# Tuning a minibinder against a clostridial thioredoxin family protein

The target, a thioredoxin family protein from Clostridia: MKGENEKLNLEETMKVKVTIVTLKEPCSACLILNNLVKEIMAKLQNEFNNLDIQYLELSSLAKVHEIEGLEVEKFPAIIVNDEQVTAGELPDINYLISAIEWGSERHE

The starting binder, 68 residues long: MEISEEEFEKLFNIAKEEFGEAFEKYFTKENFRALFDYFQKSSGAENKEELKAEFIEFVREAIEFLER

Computed backbone of the complex, before any changes:
Amino acid sequence: MKGENEKLNLEETMKVKVTIVTLKEPCSACLILNNLVKEIMAKLQNEFNNLDIQYLELSSLAKVHEIEGLEVEKFPAIIVNDEQVTAGELPDINYLISAIEWGSERHE
Amino acid sequence: MEISEEEFEKLFNIAKEEFGEAFEKYFTKENFRALFDYFQKSSGAENKEELKAEFIEFVREAIEFLER
């Protein structure tokens, strides 16, 4: 058994899905921002053991409607569960952490 | 709103001096410039000094987070 069933669990810590959406052909500044976002997410993943991080790279905007939680079509976009936190800006790291902490809590 | 090459160089050197080796771990002059240009287009800052201060604060917050 691969260790633990992370979702077994009426445990206090809920799994949080973080989706990072980027364009396949980003601008040069967008490439740099995408790399910084990756560094930030790697650090967050070391600090939170409940993150499921997905990177989605779009070849065109035709498929944006298929992305749950994407409300503003500016990239890079960061979506925590179903709440878009960042839309084509430098991320607010504290706000991102707060969204992850909220998602980590059980809600009834 | 534009800053000159000299103003940019001063900004880069301020960040380099303030954050030291941690800064160089994540930023080159080229990616610092690209991020600044990107920030400039999305910023609500009303003048160059506010713009530069807000960008440096972002850089500080990012480095402090990445280094903790």

The site is a largely hydrophobic patch of helices and a loop. The binder's third helix lies against target Ala29, Ile32 and Leu33 and reaches the loop at Gly88 to Leu90. Its fourth helix covers target Leu36, Ile40, Leu44, Ile93 and Ile97, and its terminal arginine pairs with target Glu47.

All structures and binding effects here are computed estimates, not measurements. Each trial alters the best binder so far, called the working design.

## Tyr38Glu/Glu61Arg

Is Tyr38Glu/Glu61Arg likely to strengthen binding? No, it probably weakens it, and no reliable complex emerges. Binder Tyr38 originally rests on target Ala29, Leu33, Gly88 and Glu89, hydrogen-bonding to the Gly88 backbone. A glutamate may suit that partly greasy, partly acidic spot poorly, though the change at peripheral position 61 could also matter.

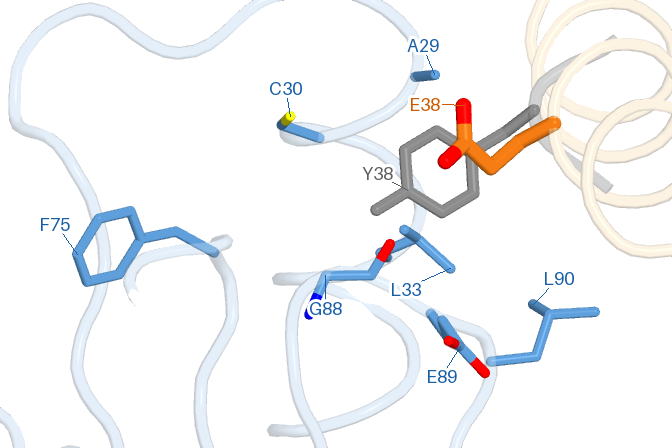
Tyr38Glu near target Ala29, Leu33 and Glu89, with the old side chain gray, the new one orange and target residues blue. Only one of the repeated predictions is pictured each time, with dashes for its possible hydrogen bonds; the discussion ignores those that don't recur across predictions.

## Ala34Ile/Phe65Gly/Leu66Tyr

Can Ala34Ile/Phe65Gly/Leu66Tyr out-bind the working design? No, it is predicted to fall far short, with no dependable placement. Binder Phe65 normally nestles among target Ile40, Lys43, Leu44, Ile93 and Ile97. Glycine would vacate that space and loosen the helix, but the two enlarged side chains are suspects too.

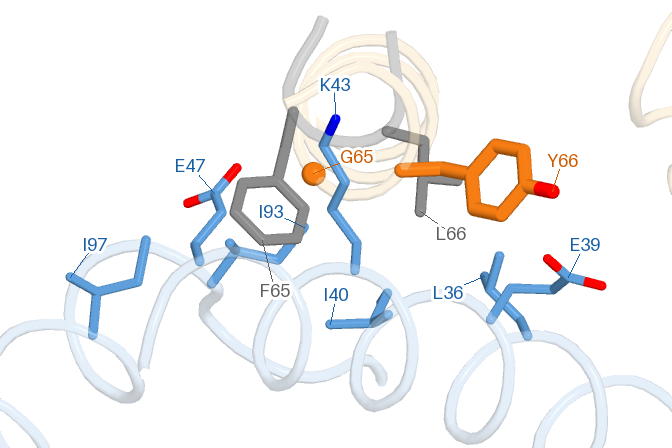
Leu66Tyr and Phe65Gly, overlaid on the earlier pose, near target Glu39, Ile40 and Ile97.

## Phe39Leu/Phe58Leu

Is Phe39Leu/Phe58Leu harmful or helpful to the complex? Neither; it is predicted to be roughly neutral. Binder residue 39 shifts from target Leu90 to Glu89. Residue 58 keeps Leu90 but trades Leu36 and Pro91 for Asp92. Binder Tyr26 and Phe27 now reach target Leu36, perhaps compensating. The starting binder stays.

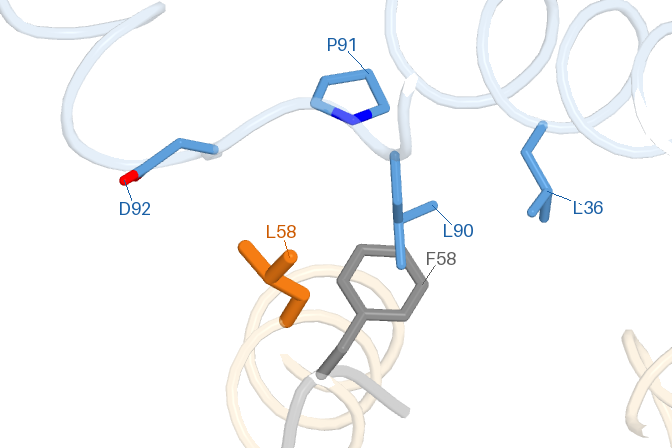
Phe58Leu beside target Leu36, Leu90, Pro91 and Asp92.

## Asn31Gln/Leu35Glu

Weaker or stronger: the binder with Asn31Gln/Leu35Glu? Much weaker in the model, which finds no convincing pose. Both original residues touch target Ile32, and binder Leu35 also meets Leu33. Burying a charge against those hydrocarbon side chains is the likelier problem.

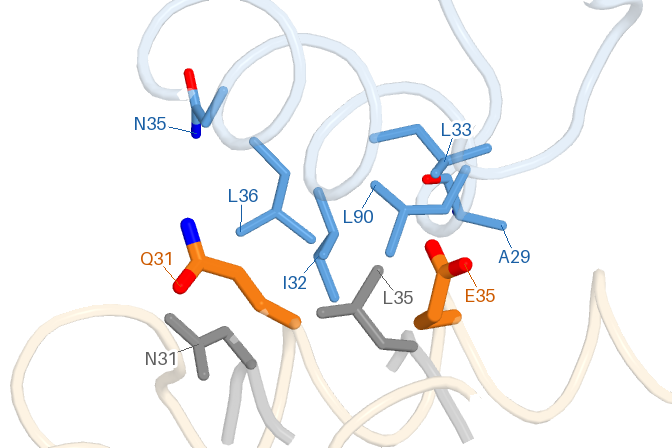
Leu35Glu and Asn31Gln near target Ile32, Leu33 and Leu36.

## Asn31Ala/Tyr38Ala

Should Asn31Ala/Tyr38Ala strengthen binding? No, it probably weakens it. Binder Ala31 only grazes target Ile32, and Ala38 merely brushes Leu33, giving up the tyrosine's packing and hydrogen bond. Binder Leu35 also slips from target Ile32 and Leu33 to Leu90. The alanines seem too small to cover this surface.

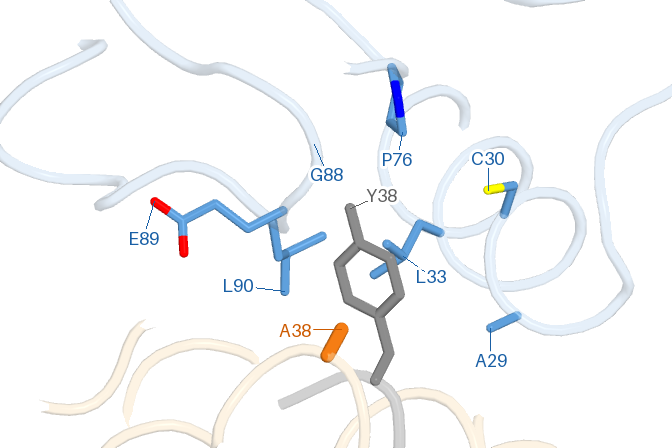
Tyr38Ala near target Ala29, Leu33, Gly88 and Glu89.

## Phe65Trp/Arg68His

Can Phe65Trp/Arg68His beat the working design? No, its predicted binding is far poorer and its position uncertain. Tryptophan may be too bulky for the phenylalanine's niche. Histidine, shorter than arginine and mostly uncharged, is unlikely to preserve the salt bridge to target Glu47.

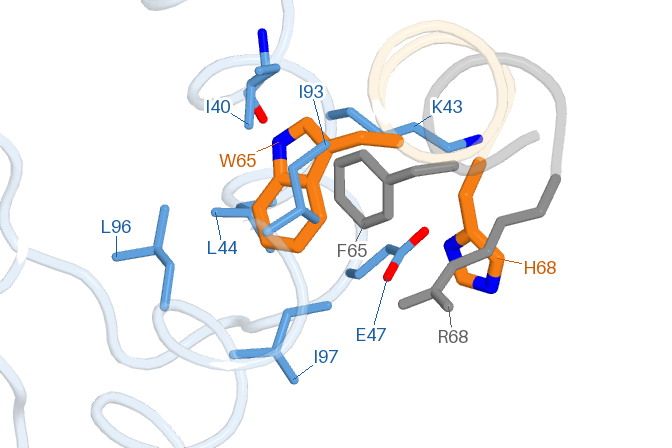
Phe65Trp and Arg68His, overlaid on the earlier pose, near target Lys43, Leu44 and Glu47.

## Leu35Ile/Tyr38Lys/Phe65Asp

Does Leu35Ile/Tyr38Lys/Phe65Asp harm or help the complex? It is expected to harm it, leaving no trustworthy pose. Charges replace aromatic rings on both contact helices, and aspartate looks especially ill-suited to target Ile40 and Ile97. The individual effects cannot be separated.

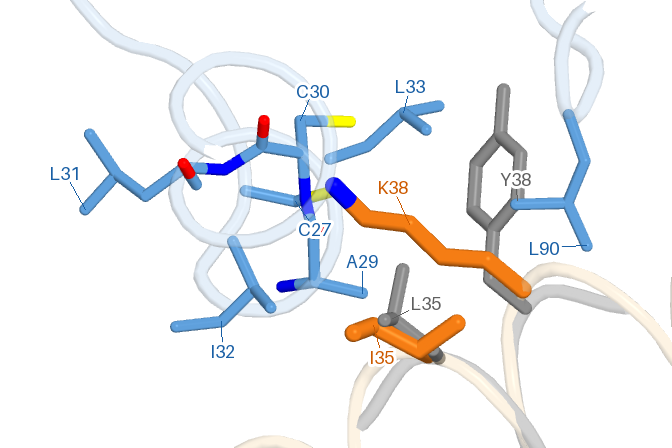
Tyr38Lys and Leu35Ile, overlaid on the earlier pose, near target Ala29, Ile32 and Leu33.

## Glu61Asp/Phe65Leu/Leu66Gly

Is the binder weaker or stronger with Glu61Asp/Phe65Leu/Leu66Gly? Far weaker, by prediction, and it cannot be placed with confidence. Leucine keeps position 65 hydrophobic but smaller, while glycine removes the side chain that lay on target Glu39 and Ile40. Together they probably leave too little packing.

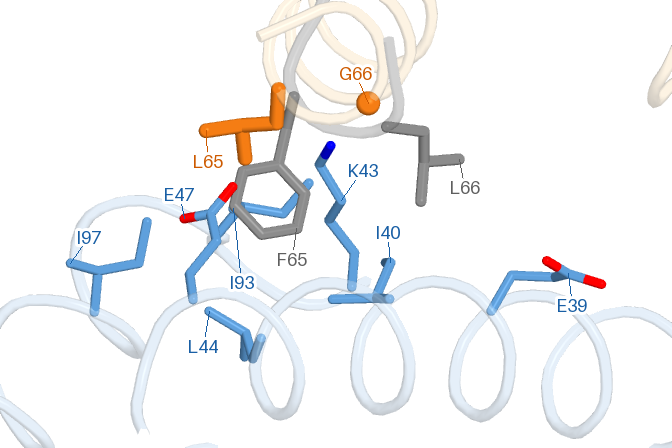
Phe65Leu and Leu66Gly, overlaid on the earlier pose, near target Glu39, Ile40 and Leu44.

## Tyr38Ser/Lys41Glu

Is Tyr38Ser/Lys41Glu likely to tighten binding? No, it probably loosens it. Serine only skims target Leu33 and Gly88, and binder Phe39 and Phe55 leave target Leu90. Binder position 41 has no lasting contact either way, although a new negative charge may be unwelcome on this acidic target.

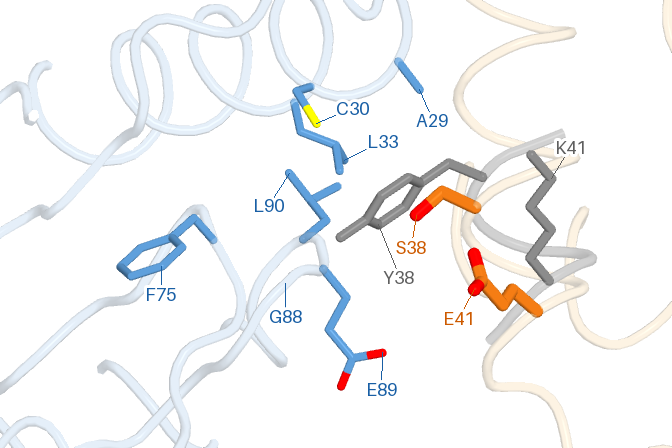
Tyr38Ser and Lys41Glu near target Leu33, Gly88 and Glu89.

## Phe39Lys/Phe58Leu/Phe65Val

Can Phe39Lys/Phe58Leu/Phe65Val outdo the working design? No, it falls far behind in the prediction, without a credible pose. Phe58Leu was tolerated alongside Phe39Leu, so suspicion falls on lysine replacing a partner of target Leu90, and on valine's short reach toward target Leu44 and Ile97.

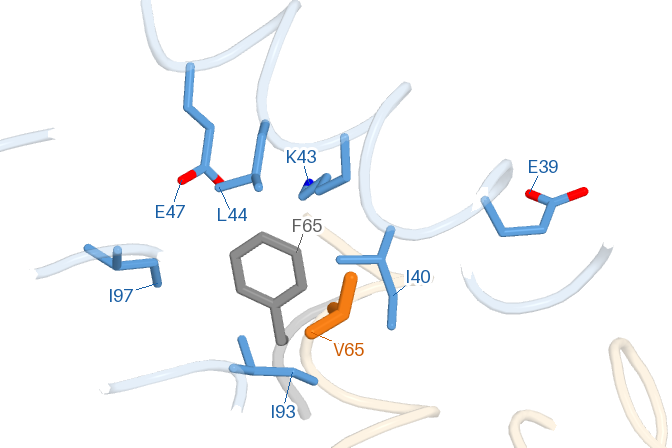
Phe65Val, overlaid on the earlier pose, near target Ile40, Leu44 and Ile97.

## Ala34Val/Phe58Lys

Is Ala34Val/Phe58Lys harmful or helpful? Very helpful, the model suggests. Valine keeps alanine's contacts with target Ala29 and Ile32 and adds Ser28. Lysine still lies on target Leu90 but releases Leu36, which binder Tyr26 and Phe27 take up. Its charge may also suit nearby target Asp92. Either substitution could drive the gain, and both enter the working design.

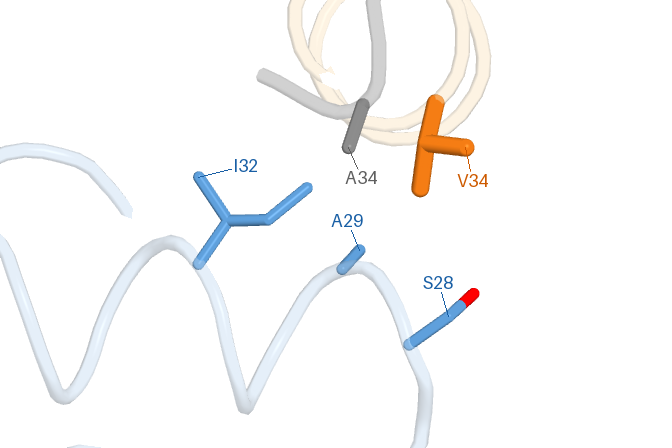
Ala34Val against target Ser28, Ala29 and Ile32.

## Tyr38Ser/Glu61Gly/Ala62Ile

Weaker or stronger with Tyr38Ser/Glu61Gly/Ala62Ile? Neither, by prediction. Serine loses most of the tyrosine's contacts, but isoleucine packs against target Leu36, Ile40, Leu90 and Ile93, where alanine hardly reached. Glycine removes a negative charge near target Asp92. Gains and losses plausibly cancel, and the working design is unchanged.

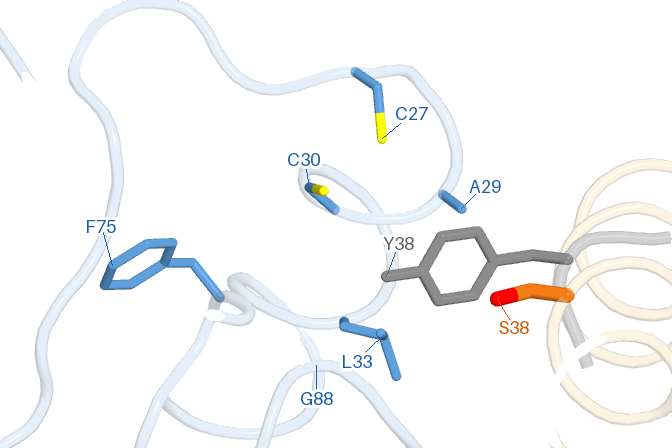
Tyr38Ser near target Ala29, Cys30, Leu33 and Gly88.

## Tyr38Ser/Lys41Glu/Glu61Gly

Is Tyr38Ser/Lys41Glu/Glu61Gly likely to improve binding? No, it probably weakens it. Serine retains the hydrogen bond to target Gly88 but not the packing on Ala29, Cys30 and Leu33, so that bond alone seems insufficient. The gap from the previous trial points to the absent binder Ile62, the added Glu41, or both.

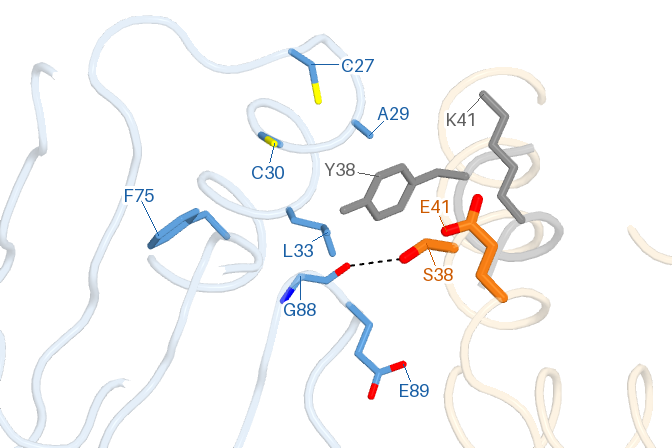
Tyr38Ser and Lys41Glu near target Ala29, Leu33 and Gly88.

## Met1Pro/Asn47Asp/Ala62Ile

Can Met1Pro/Asn47Asp/Ala62Ile out-bind the working design? Yes, it is predicted to. Binder Ile62 reaches target Leu36 and Ile93, and binder Leu35 gains target Ile32 and Leu36, while binder Tyr26 and Phe27 withdraw. The other two substitutions sit in loops without steady target contact, making isoleucine the likeliest, though unproven, cause. All three carry forward.

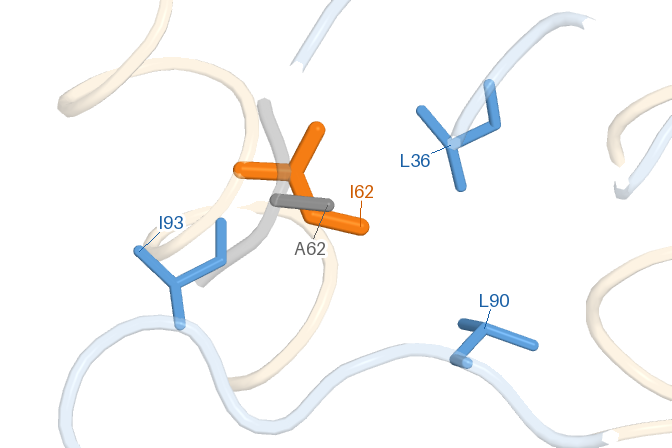
Ala62Ile among target Leu36, Leu90 and Ile93.

## Asn31Ser/Lys41Glu/Glu61Gly

Does Asn31Ser/Lys41Glu/Glu61Gly hurt or help the complex? It probably hurts. Serine still touches target Ile32, and the other two positions remain marginal. Binder Leu35 loses target Leu36 and Leu90, but contacts appear elsewhere, so they do not clearly explain the decline.

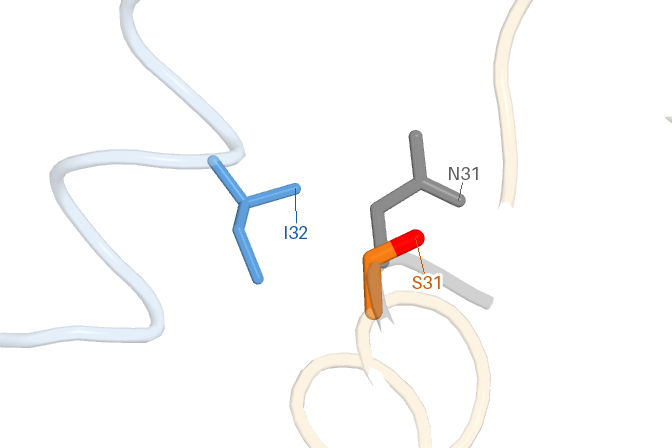
Asn31Ser beside target Ile32.

## Ile14Lys/Asn31Ser/Leu35Ala

Weaker or stronger: the Ile14Lys/Asn31Ser/Leu35Ala variant? Weaker, as modelled. Binder Leu35 spans target Ile32, Leu33, Leu36 and Leu90, whereas alanine reaches only Leu90. That lost hydrophobic cover is a plausible cause, since binder Ser31 keeps its contact and position 14 stays off the interface.

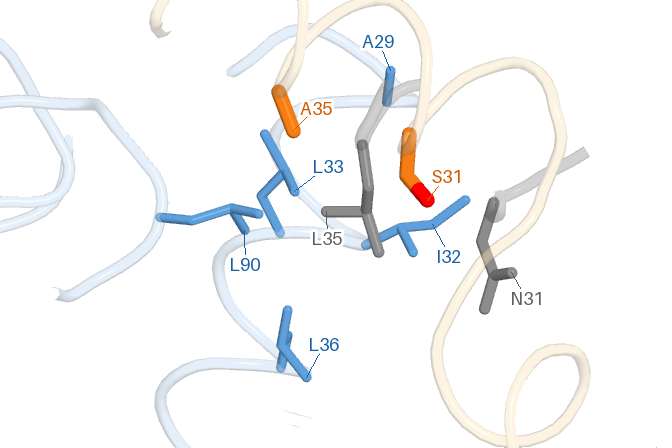
Leu35Ala and Asn31Ser near target Ile32, Leu33, Leu36 and Leu90.

## Glu30Met/Tyr38Trp/Arg68Lys

Is Glu30Met/Tyr38Trp/Arg68Lys likely to strengthen binding? No, it probably weakens it. Methionine finds no stable partner, and lysine preserves the salt bridge to target Glu47. Tryptophan trades target Leu90 for Gly88 and Glu89, while binder Lys58 loses its hydrogen bond to the target Pro91 backbone. The larger ring may disturb the fit, but the cause is uncertain.

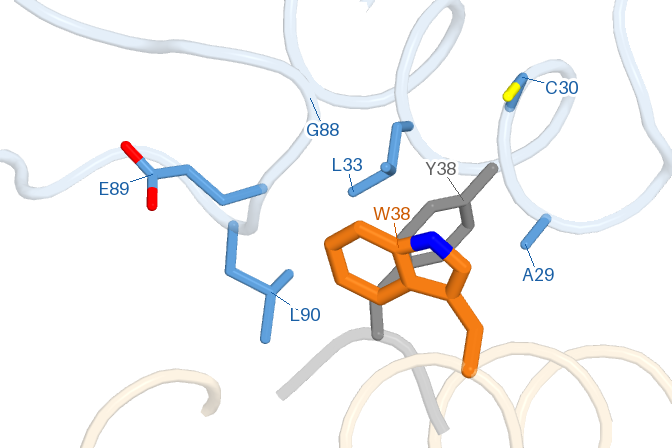
Tyr38Trp near target Ala29, Leu33, Glu89 and Leu90.

## What this target wants

The best design carries Met1Pro/Ala34Val/Asn47Asp/Phe58Lys/Ala62Ile. It has a confidently modelled interface and is predicted to bind far better than the starting binder.

Its sequence: PEISEEEFEKLFNIAKEEFGEAFEKYFTKENFRVLFDYFQKSSGAEDKEELKAEFIEKVREIIEFLER

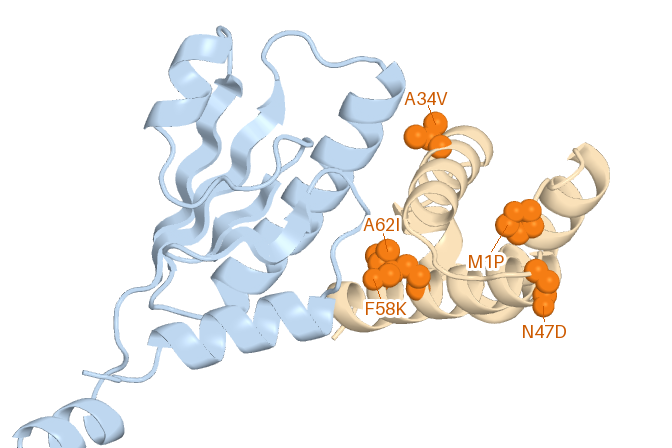
The final complex, with the target pale blue, the binder pale orange and side chains that differ from the start as orange spheres.

The predictions favor close hydrophobic packing from both contact helices. On the third, binder Val34, Leu35 and Tyr38 cover target Ala29, Ile32, Leu33 and Leu90, with Asn31 alongside. On the fourth, binder Ile62 meets target Leu36 and Ile93, while Phe65 and Leu66 close over target Ile40 and its neighbours. Positive side chains suit the rim, where binder Lys58 lies along the target's Leu90 and Pro91, and Arg68 pairs with target Glu47.

The predictions disfavor charged or tiny residues at binder positions 35 and 38, and every variant replacing Phe65 loses its dependable pose. Variants with tryptophan at 38 or glutamate at 41 also fare worse. Because substitutions always came in groups, each of these preferences remains an inference.